How do you grip a surface where greasy side chains sit among charged and polar ones? The target here, a LysR family transcriptional regulator from Acinetobacter, presents that mixture across helices, strands and a loop. A binder, in this case a nanobody, has to cover the nonpolar patches without leaving buried polar groups short of partners.

The target sequence: MSLTSNELPDWKQLVLNRKEQLGSLQKVADELDYSRTSLSLALRDKYIGSTERLVKKVLAVLGKIECPYLKHEISSIDCQKYKERDAPTQNPAEMRHWRACQSCSIGCGQIKKKE

The starting nanobody: QVQLVESGGGPVEAGGSLRLSCAASGRTLLILSWAWFRQAPGKEREFLSVLYPVFGMTSIADSVKGRFTMSRDPAKITVYLQMNGLKPEDTAVYYCAAGRSNVIRRNPGAEKYDDWGQGTQVTVSS

Predicted starting complex, target first:
Amino acid sequence: MSLTSNELPDWKQLVLNRKEQLGSLQKVADELDYSRTSLSLALRDKYIGSTERLVKKVLAVLGKIECPYLKHEISSIDCQKYKERDAPTQNPAEMRHWRACQSCSIGCGQIKKKE
Amino acid sequence: QVQLVESGGGPVEAGGSLRLSCAASGRTLLILSWAWFRQAPGKEREFLSVLYPVFGMTSIADSVKGRFTMSRDPAKITVYLQMNGLKPEDTAVYYCAAGRSNVIRRNPGAEKYDDWGQGTQVTVSS
Repeated sequence: MSLTSNELPDWKQLVLNRKEQLGSLQKVADELDYSRTSLSLALRDKYIGSTERLVKKVLAVLGKIECPYLKHEISSIDCQKYKERDAPTQNPAEMRHWRACQSCSIGCGQIKKKE
Repeated sequence: QVQLVESGGGPVEAGGSLRLSCAASGRTLLILSWAWFRQAPGKEREFLSVLYPVFGMTSIADSVKGRFTMSRDPAKITVYLQMNGLKPEDTAVYYCAAGRSNVIRRNPGAEKYDDWGQGTQVTVSS
């Protein structure tokens, strides 16, 4: 299974929105605990390696959801993990969480790989 | 600074439909969520709908679910509220709001929004 930029939230848009709020790309890079140079290259599609780690970091830091079950903010990635995991039948507490996610009206946003 | 301008309100007969528009200008990169609220005379502002463009997520208040739909035109930096099956109790001033937070909430309160339009009046007669 491969991930492409068309199958993920527009992480570049999240970065650009945050840059507008903070005033510089350096401040966004600091918030992400990531190299400004690498971030700049990735935004311009000039980063030579895979951007998968950067994209996950951006979504973890800048893509938050207020989870109604946990009653606090979680990343959209963690939300998807809770929703898509196998039913944790050996753990009653985690099973309650899993069931809540299967009927959750909010959802986790459109972090799509495929169906 | 973000400026929001609502349009599309007016008088309508019960059972009718209206489509409200909200166009944004200024520092629109600050906009991470869009919301519709309404305020009837003597009442507090009521949440109707929220849209988060990056995640493609929309939430509609239960009181209007099935009748109201929120959508966005990314080419025009504009959101819409399609209102069907209008009732006299829908009479209110309708407000567009823009949020600077990317935290997804199902039913955000009005206090989460600093950027507001001037409102557009919807009057539903029987």

All structures and binding effects here come from computation rather than experiment. Residues are numbered sequentially along each chain, not by an antibody scheme, and belong to the nanobody unless marked as the target's. Each step mutates the parent sequence, meaning the best design so far.

What's the binding verdict on R27Q with G56S?

Prediction: Unfavorable, with weaker binding. In CDR1, R27 forms a salt bridge with target E20 and hydrogen-bonds to its backbone, while neutral Q27 finds no lasting partner. Position 56 only grazes the target either way, so losing the arginine is the likelier cause.

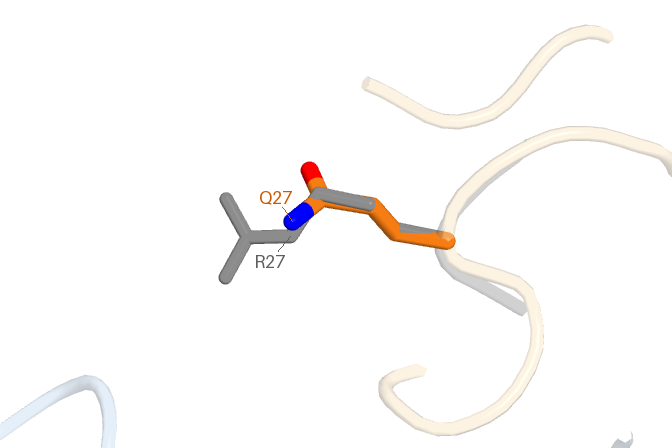
R27Q, with the old binder overlaid on the new pose, the old side chain gray and the new orange; target residues, blue in other close-ups, are too distant to appear. These views use one predicted model apiece and draw its polar contacts as dashes; the discussion ignores those that don't recur across predictions.

Do L30I and F55L give tighter, looser or the same binding?

Prediction: Tighter. The nanobody shifts, and position 30 moves from target E20 and Q21 to target L16. In CDR2, L55 keeps the packing on target G63 and G109 but loses target L14 and Q110. CDR1 gains contacts with target N6 and Q13 while giving up polar bonds to target N17 and E20. This exchange doesn't clearly explain the gain, but both mutations enter the parent sequence.

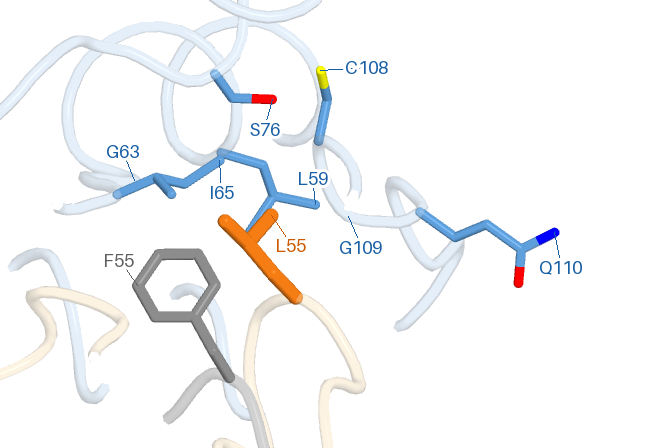
F55L beside target L59, G63, I65, S76, C108, G109 and Q110.

How would binding shift if the nanobody took on G26H and L32W?

Prediction: It would likely weaken sharply, with no reliable bound arrangement. G26 is peripheral, but L32 rests against target Q13, L14 and N17. Tryptophan may be too bulky for that helix face.

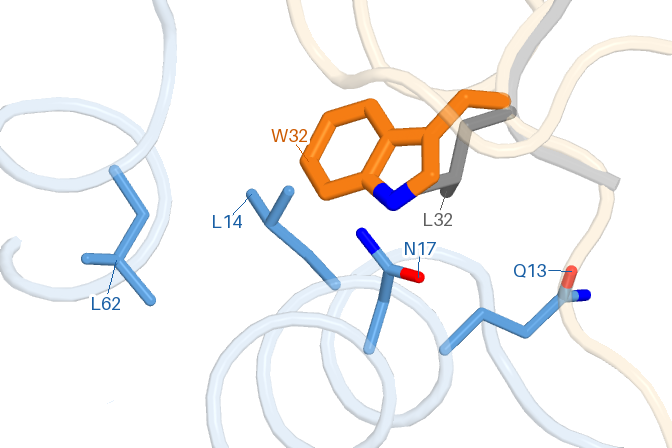
L32W, overlaid on the earlier pose, with target Q13, L14, N17 and L62.

Is G26R with P53N an improvement over the parent sequence?

Prediction: No, it's on par. Position 26 brushes target T4 instead of target N6, and position 53 still only skims target D10. Such marginal contacts probably count for little, and neither mutation is kept.

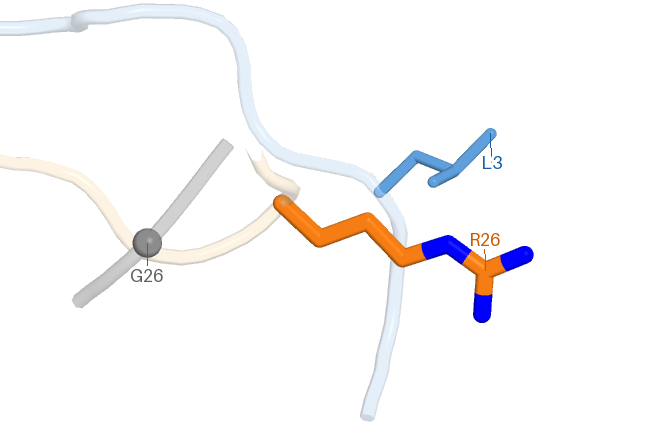
G26R near target L3, with the old binder overlaid on the new pose.

Do I30T and L32F favor or disfavor binding?

Prediction: They favor it. The pose shifts, and T30 leaves target L16 for target E20 and Q21, hydrogen-bonding to the latter through its own backbone. R27 and L29 regain hydrogen bonds to the helix. F32 makes lighter contact than L32 did, so the benefit may come from reseating CDR1 as a whole. Both mutations carry forward.

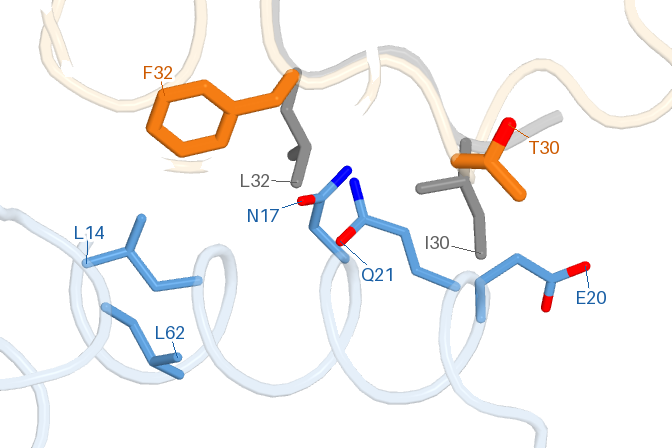
I30T and L32F with target L14, N17, E20, Q21 and L62, the old binder overlaid on the new pose.

Verdict on T30L with F32D?

Prediction: Strongly detrimental. D32 gains hydrogen bonds to target N17 and Q21, but the backbone at positions 29 to 31 loses its bonds to those residues, although L30 retains the packing. Burying a charge near target L14 and L62 may also cost more than the new bonds repay.

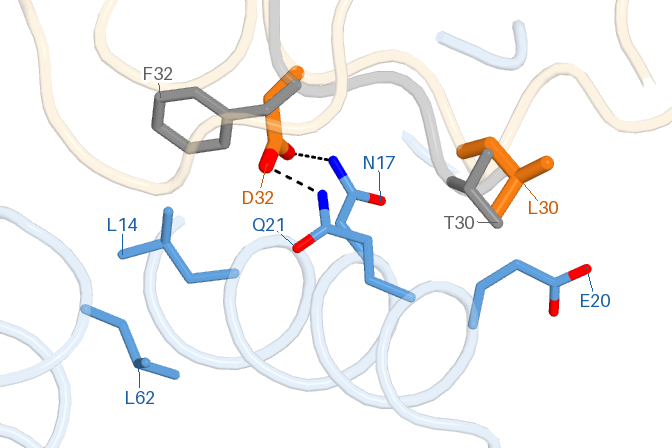
T30L and F32D with target L14, N17, E20, Q21 and L62.

What's the binding verdict on I31S with L55D?

Prediction: Unfavorable, with much weaker binding and no trustworthy pose. In the parent sequence, the I31 backbone bonds to target N17, and L55 lies against target D10. Aspartate at 55 would put two negative charges together, a plausible source of the loss.

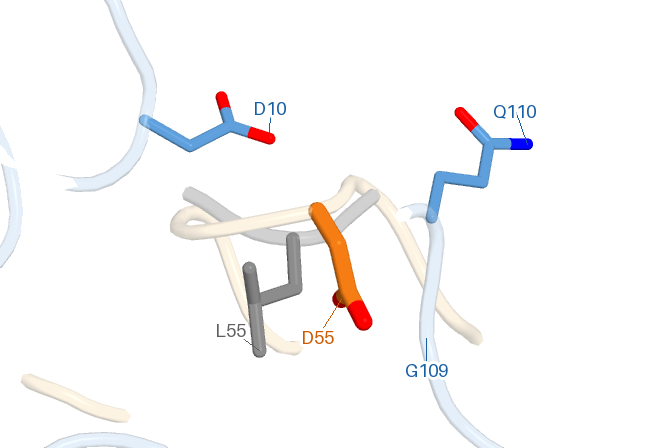
L55D, overlaid on the earlier pose, with target D10, G109 and Q110.

V54T with R100S: tighter, looser or the same?

Prediction: Much looser, and the nanobody's placement becomes uncertain. V54 nestles against target D10, Q13 and L14, while R100 in CDR3 leans on target Q21. Threonine swaps a methyl for a hydroxyl and serine removes most of a long side chain, so either could spoil the packing.

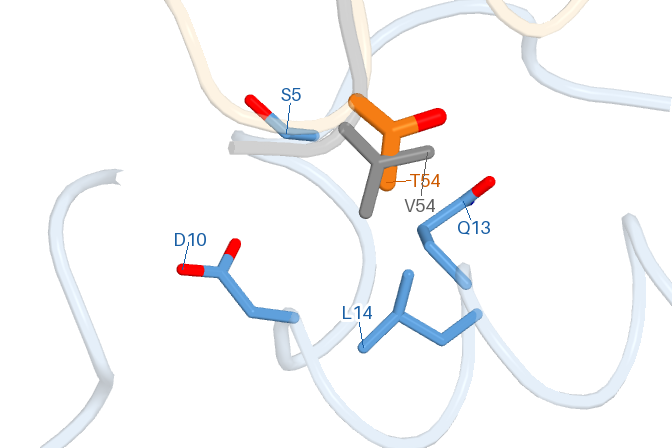
V54T with target S5, D10, Q13 and L14.

How would binding shift with T30V and Y52R?

Prediction: It would likely weaken greatly, leaving no dependable pose. T30 sits against target E20 and Q21, where valine would remove a hydroxyl. Y52 has no persistent target contact but might support the nanobody's own loops. The contacts don't settle the cause.

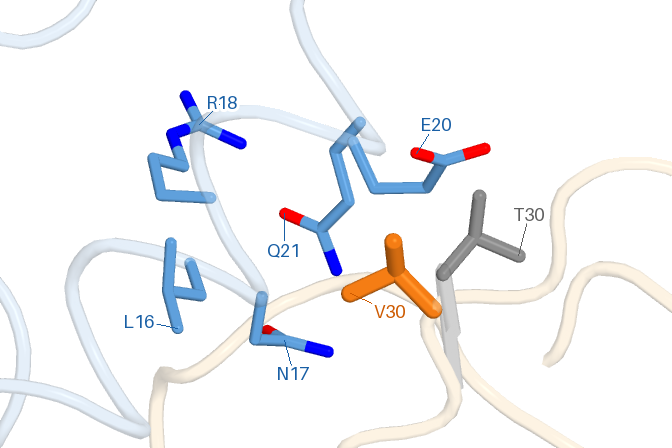
T30V, overlaid on the earlier pose, with target L16, N17, R18, E20 and Q21.

Does T30G with F32L improve on the parent sequence?

Prediction: No, it's a large step backward, with no convincing complex. Leucine served at 32 earlier and F32 makes only light contact, so suspicion falls on glycine. It would remove side-chain packing against target E20 and Q21 and could loosen CDR1.

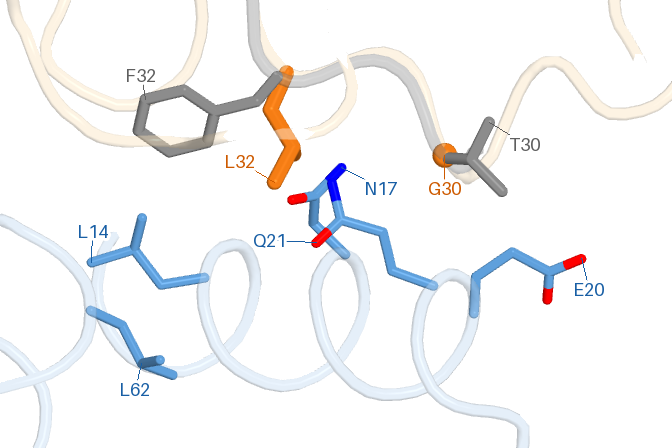
T30G and F32L, overlaid on the earlier pose, with target L14, N17, E20, Q21 and L62.

Do R100L and V103G favor or disfavor binding?

Prediction: They strongly disfavor it, and the binding geometry is unresolved. R100 contacts target Q21, while V103 lies against target K64 and E73. Glycine would lose that packing and might unsettle neighboring I104, whose backbone pairs with the target's, though R100L may share the blame.

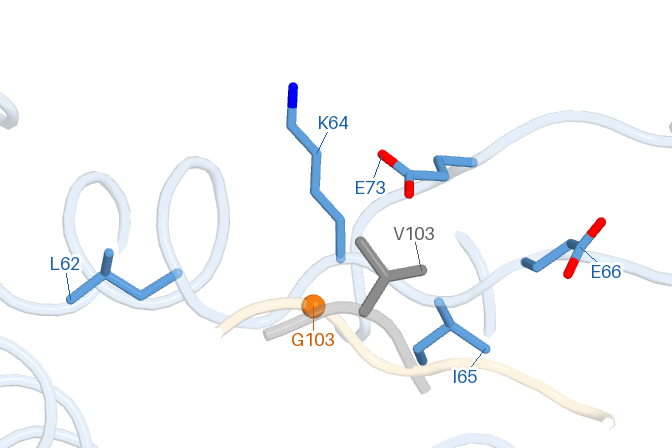
V103G with target L62, K64, I65, E66 and E73.

Verdict on S59D with I104M?

Prediction: Detrimental. M104 keeps the backbone bonds to target K64 and E66 and the packing on target I65. But the pose shifts, and target I106 loses both its packing with 104 and its faint contact with 59. Branched isoleucine may fit this nonpolar patch better.

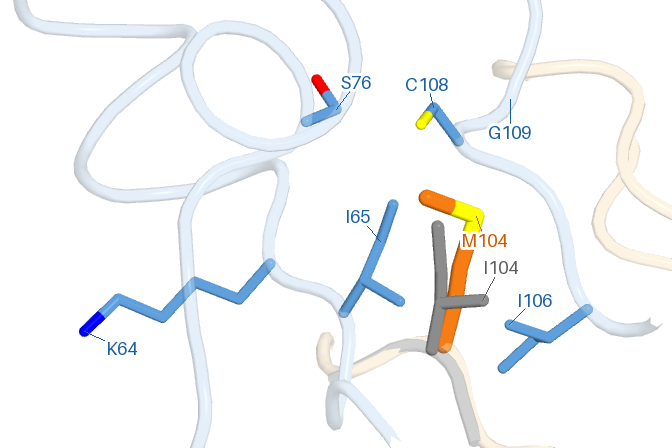
I104M with target K64, I65, S76, I106, C108 and G109.

What's the binding verdict on L29Y with T30D?

Prediction: Unfavorable, with far weaker binding and no credible pose. L29 and T30 both press against target E20. Aspartate could repel that glutamate, and the larger tyrosine could disturb the loop's backbone bonds.

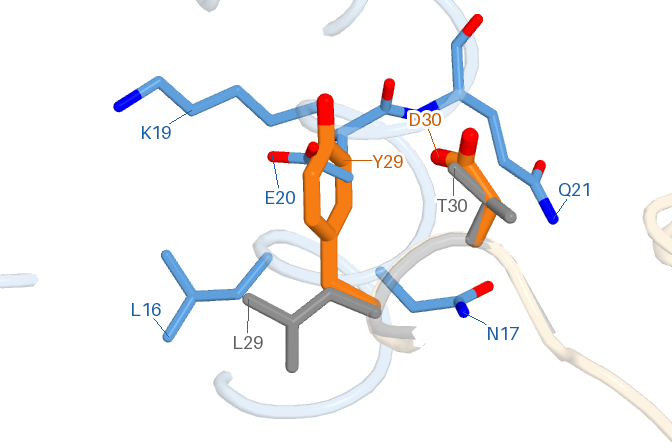
L29Y and T30D, overlaid on the earlier pose, with target L16, N17, K19, E20 and Q21.

Is binding tighter, looser or the same with P53L and T58S?

Prediction: Tighter. Neither old residue holds a steady contact, but L53 now reaches target N17, while S58 just grazes target I106. The backbones of T30 and L55 gain hydrogen bonds to target N17 and D10, respectively. Replacing rigid proline with leucine may help CDR2 settle, though asparagine brought no gain in its earlier pairing and T58S may contribute. Both mutations join the parent sequence.

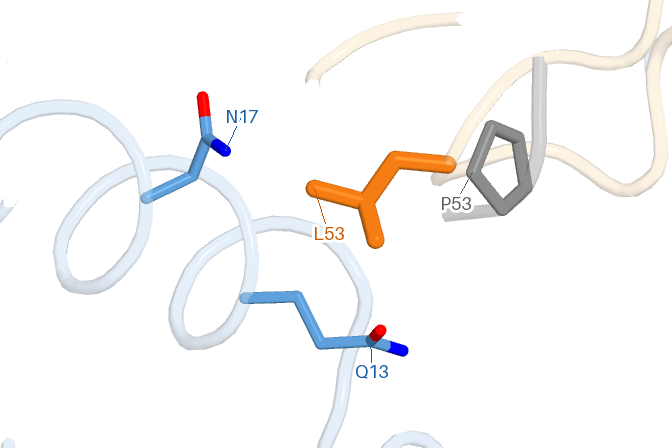
P53L with target Q13 and N17.

How would binding shift with M57W and R105W?

Prediction: It would likely weaken a great deal. Flexible M57 fits against target I65, I106, C108 and G109. W57 keeps only target I106 as the pose shifts, despite adding a hydrogen bond to its backbone. W105 still touches target E66 but cannot replace arginine's salt bridge. Either loss could matter.

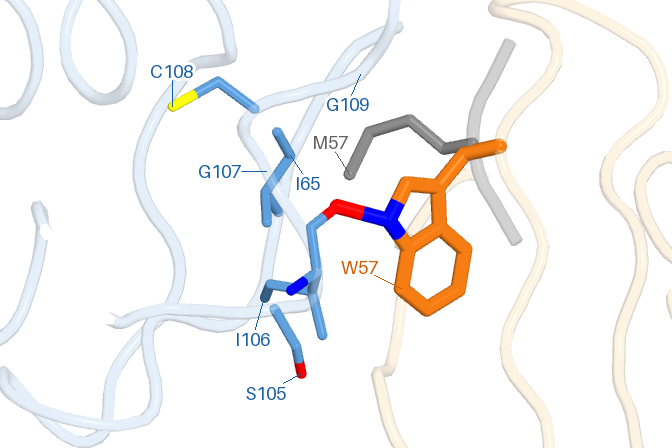
M57W with target I65, S105, I106, G107, C108 and G109.

Is M57Y with R100M an improvement over the parent sequence?

Prediction: No, it's a big step backward. M100 preserves arginine's contacts with target Q21, whereas Y57 holds on to target I106 alone. That suggests a rigid ring cannot follow the surface as methionine does, although losing the charge at 100 may also hurt.

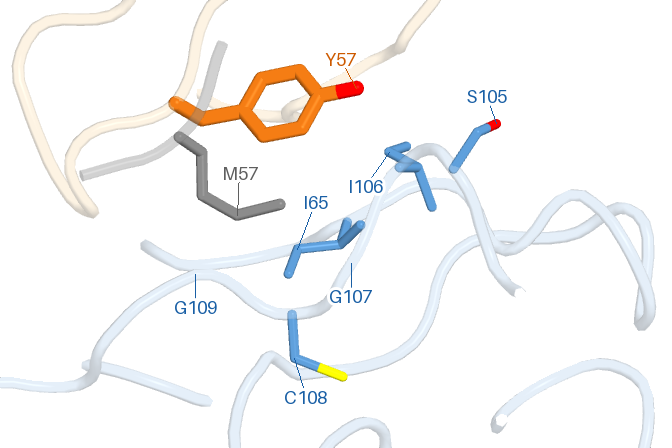
M57Y with target I65, S105, I106, G107, C108 and G109.

The best design overall carries L30T, L32F, P53L, F55L and T58S. It is predicted to bind far better than the starting nanobody, with a confidently modelled interface.

The final sequence: QVQLVESGGGPVEAGGSLRLSCAASGRTLTIFSWAWFRQAPGKEREFLSVLYLVLGMSSIADSVKGRFTMSRDPAKITVYLQMNGLKPEDTAVYYCAAGRSNVIRRNPGAEKYDDWGQGTQVTVSS

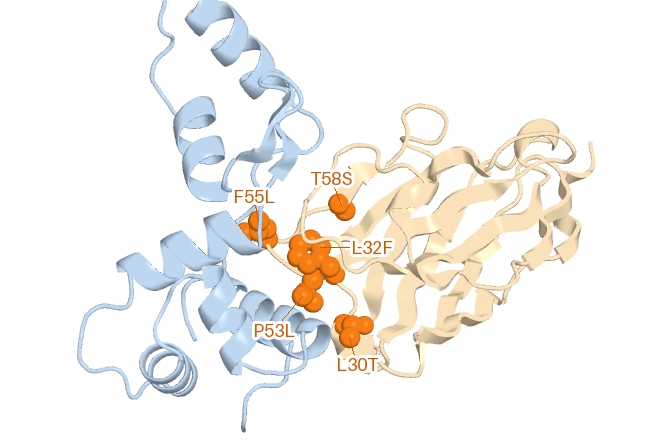
The final complex, with the target pale blue, the nanobody pale orange and side chains that differ from the start as orange spheres.

So what does this target want? Since every step pairs two mutations, individual preferences remain inferences. The predictions favor a CDR1 whose backbone hydrogen-bonds to target N17 and Q21, with arginine at 27 reaching target E20, leucine at 29, small polar threonine at 30 and phenylalanine at 32 against target L14. In CDR2, they favor aliphatic side chains at 53 to 55 and flexible methionine at 57. In CDR3, they favor keeping R100 and V103, branched I104 pairing its backbone with target K64 and E66, and a positive charge at 105 for target E66.

The same predictions argue against aspartate at 30, 32 or 55, glycine at 30 or 103, tryptophan at 32 and large rings at 57. They also suggest that a new side-chain hydrogen bond is a poor trade when existing backbone bonds or close packing disappear with it.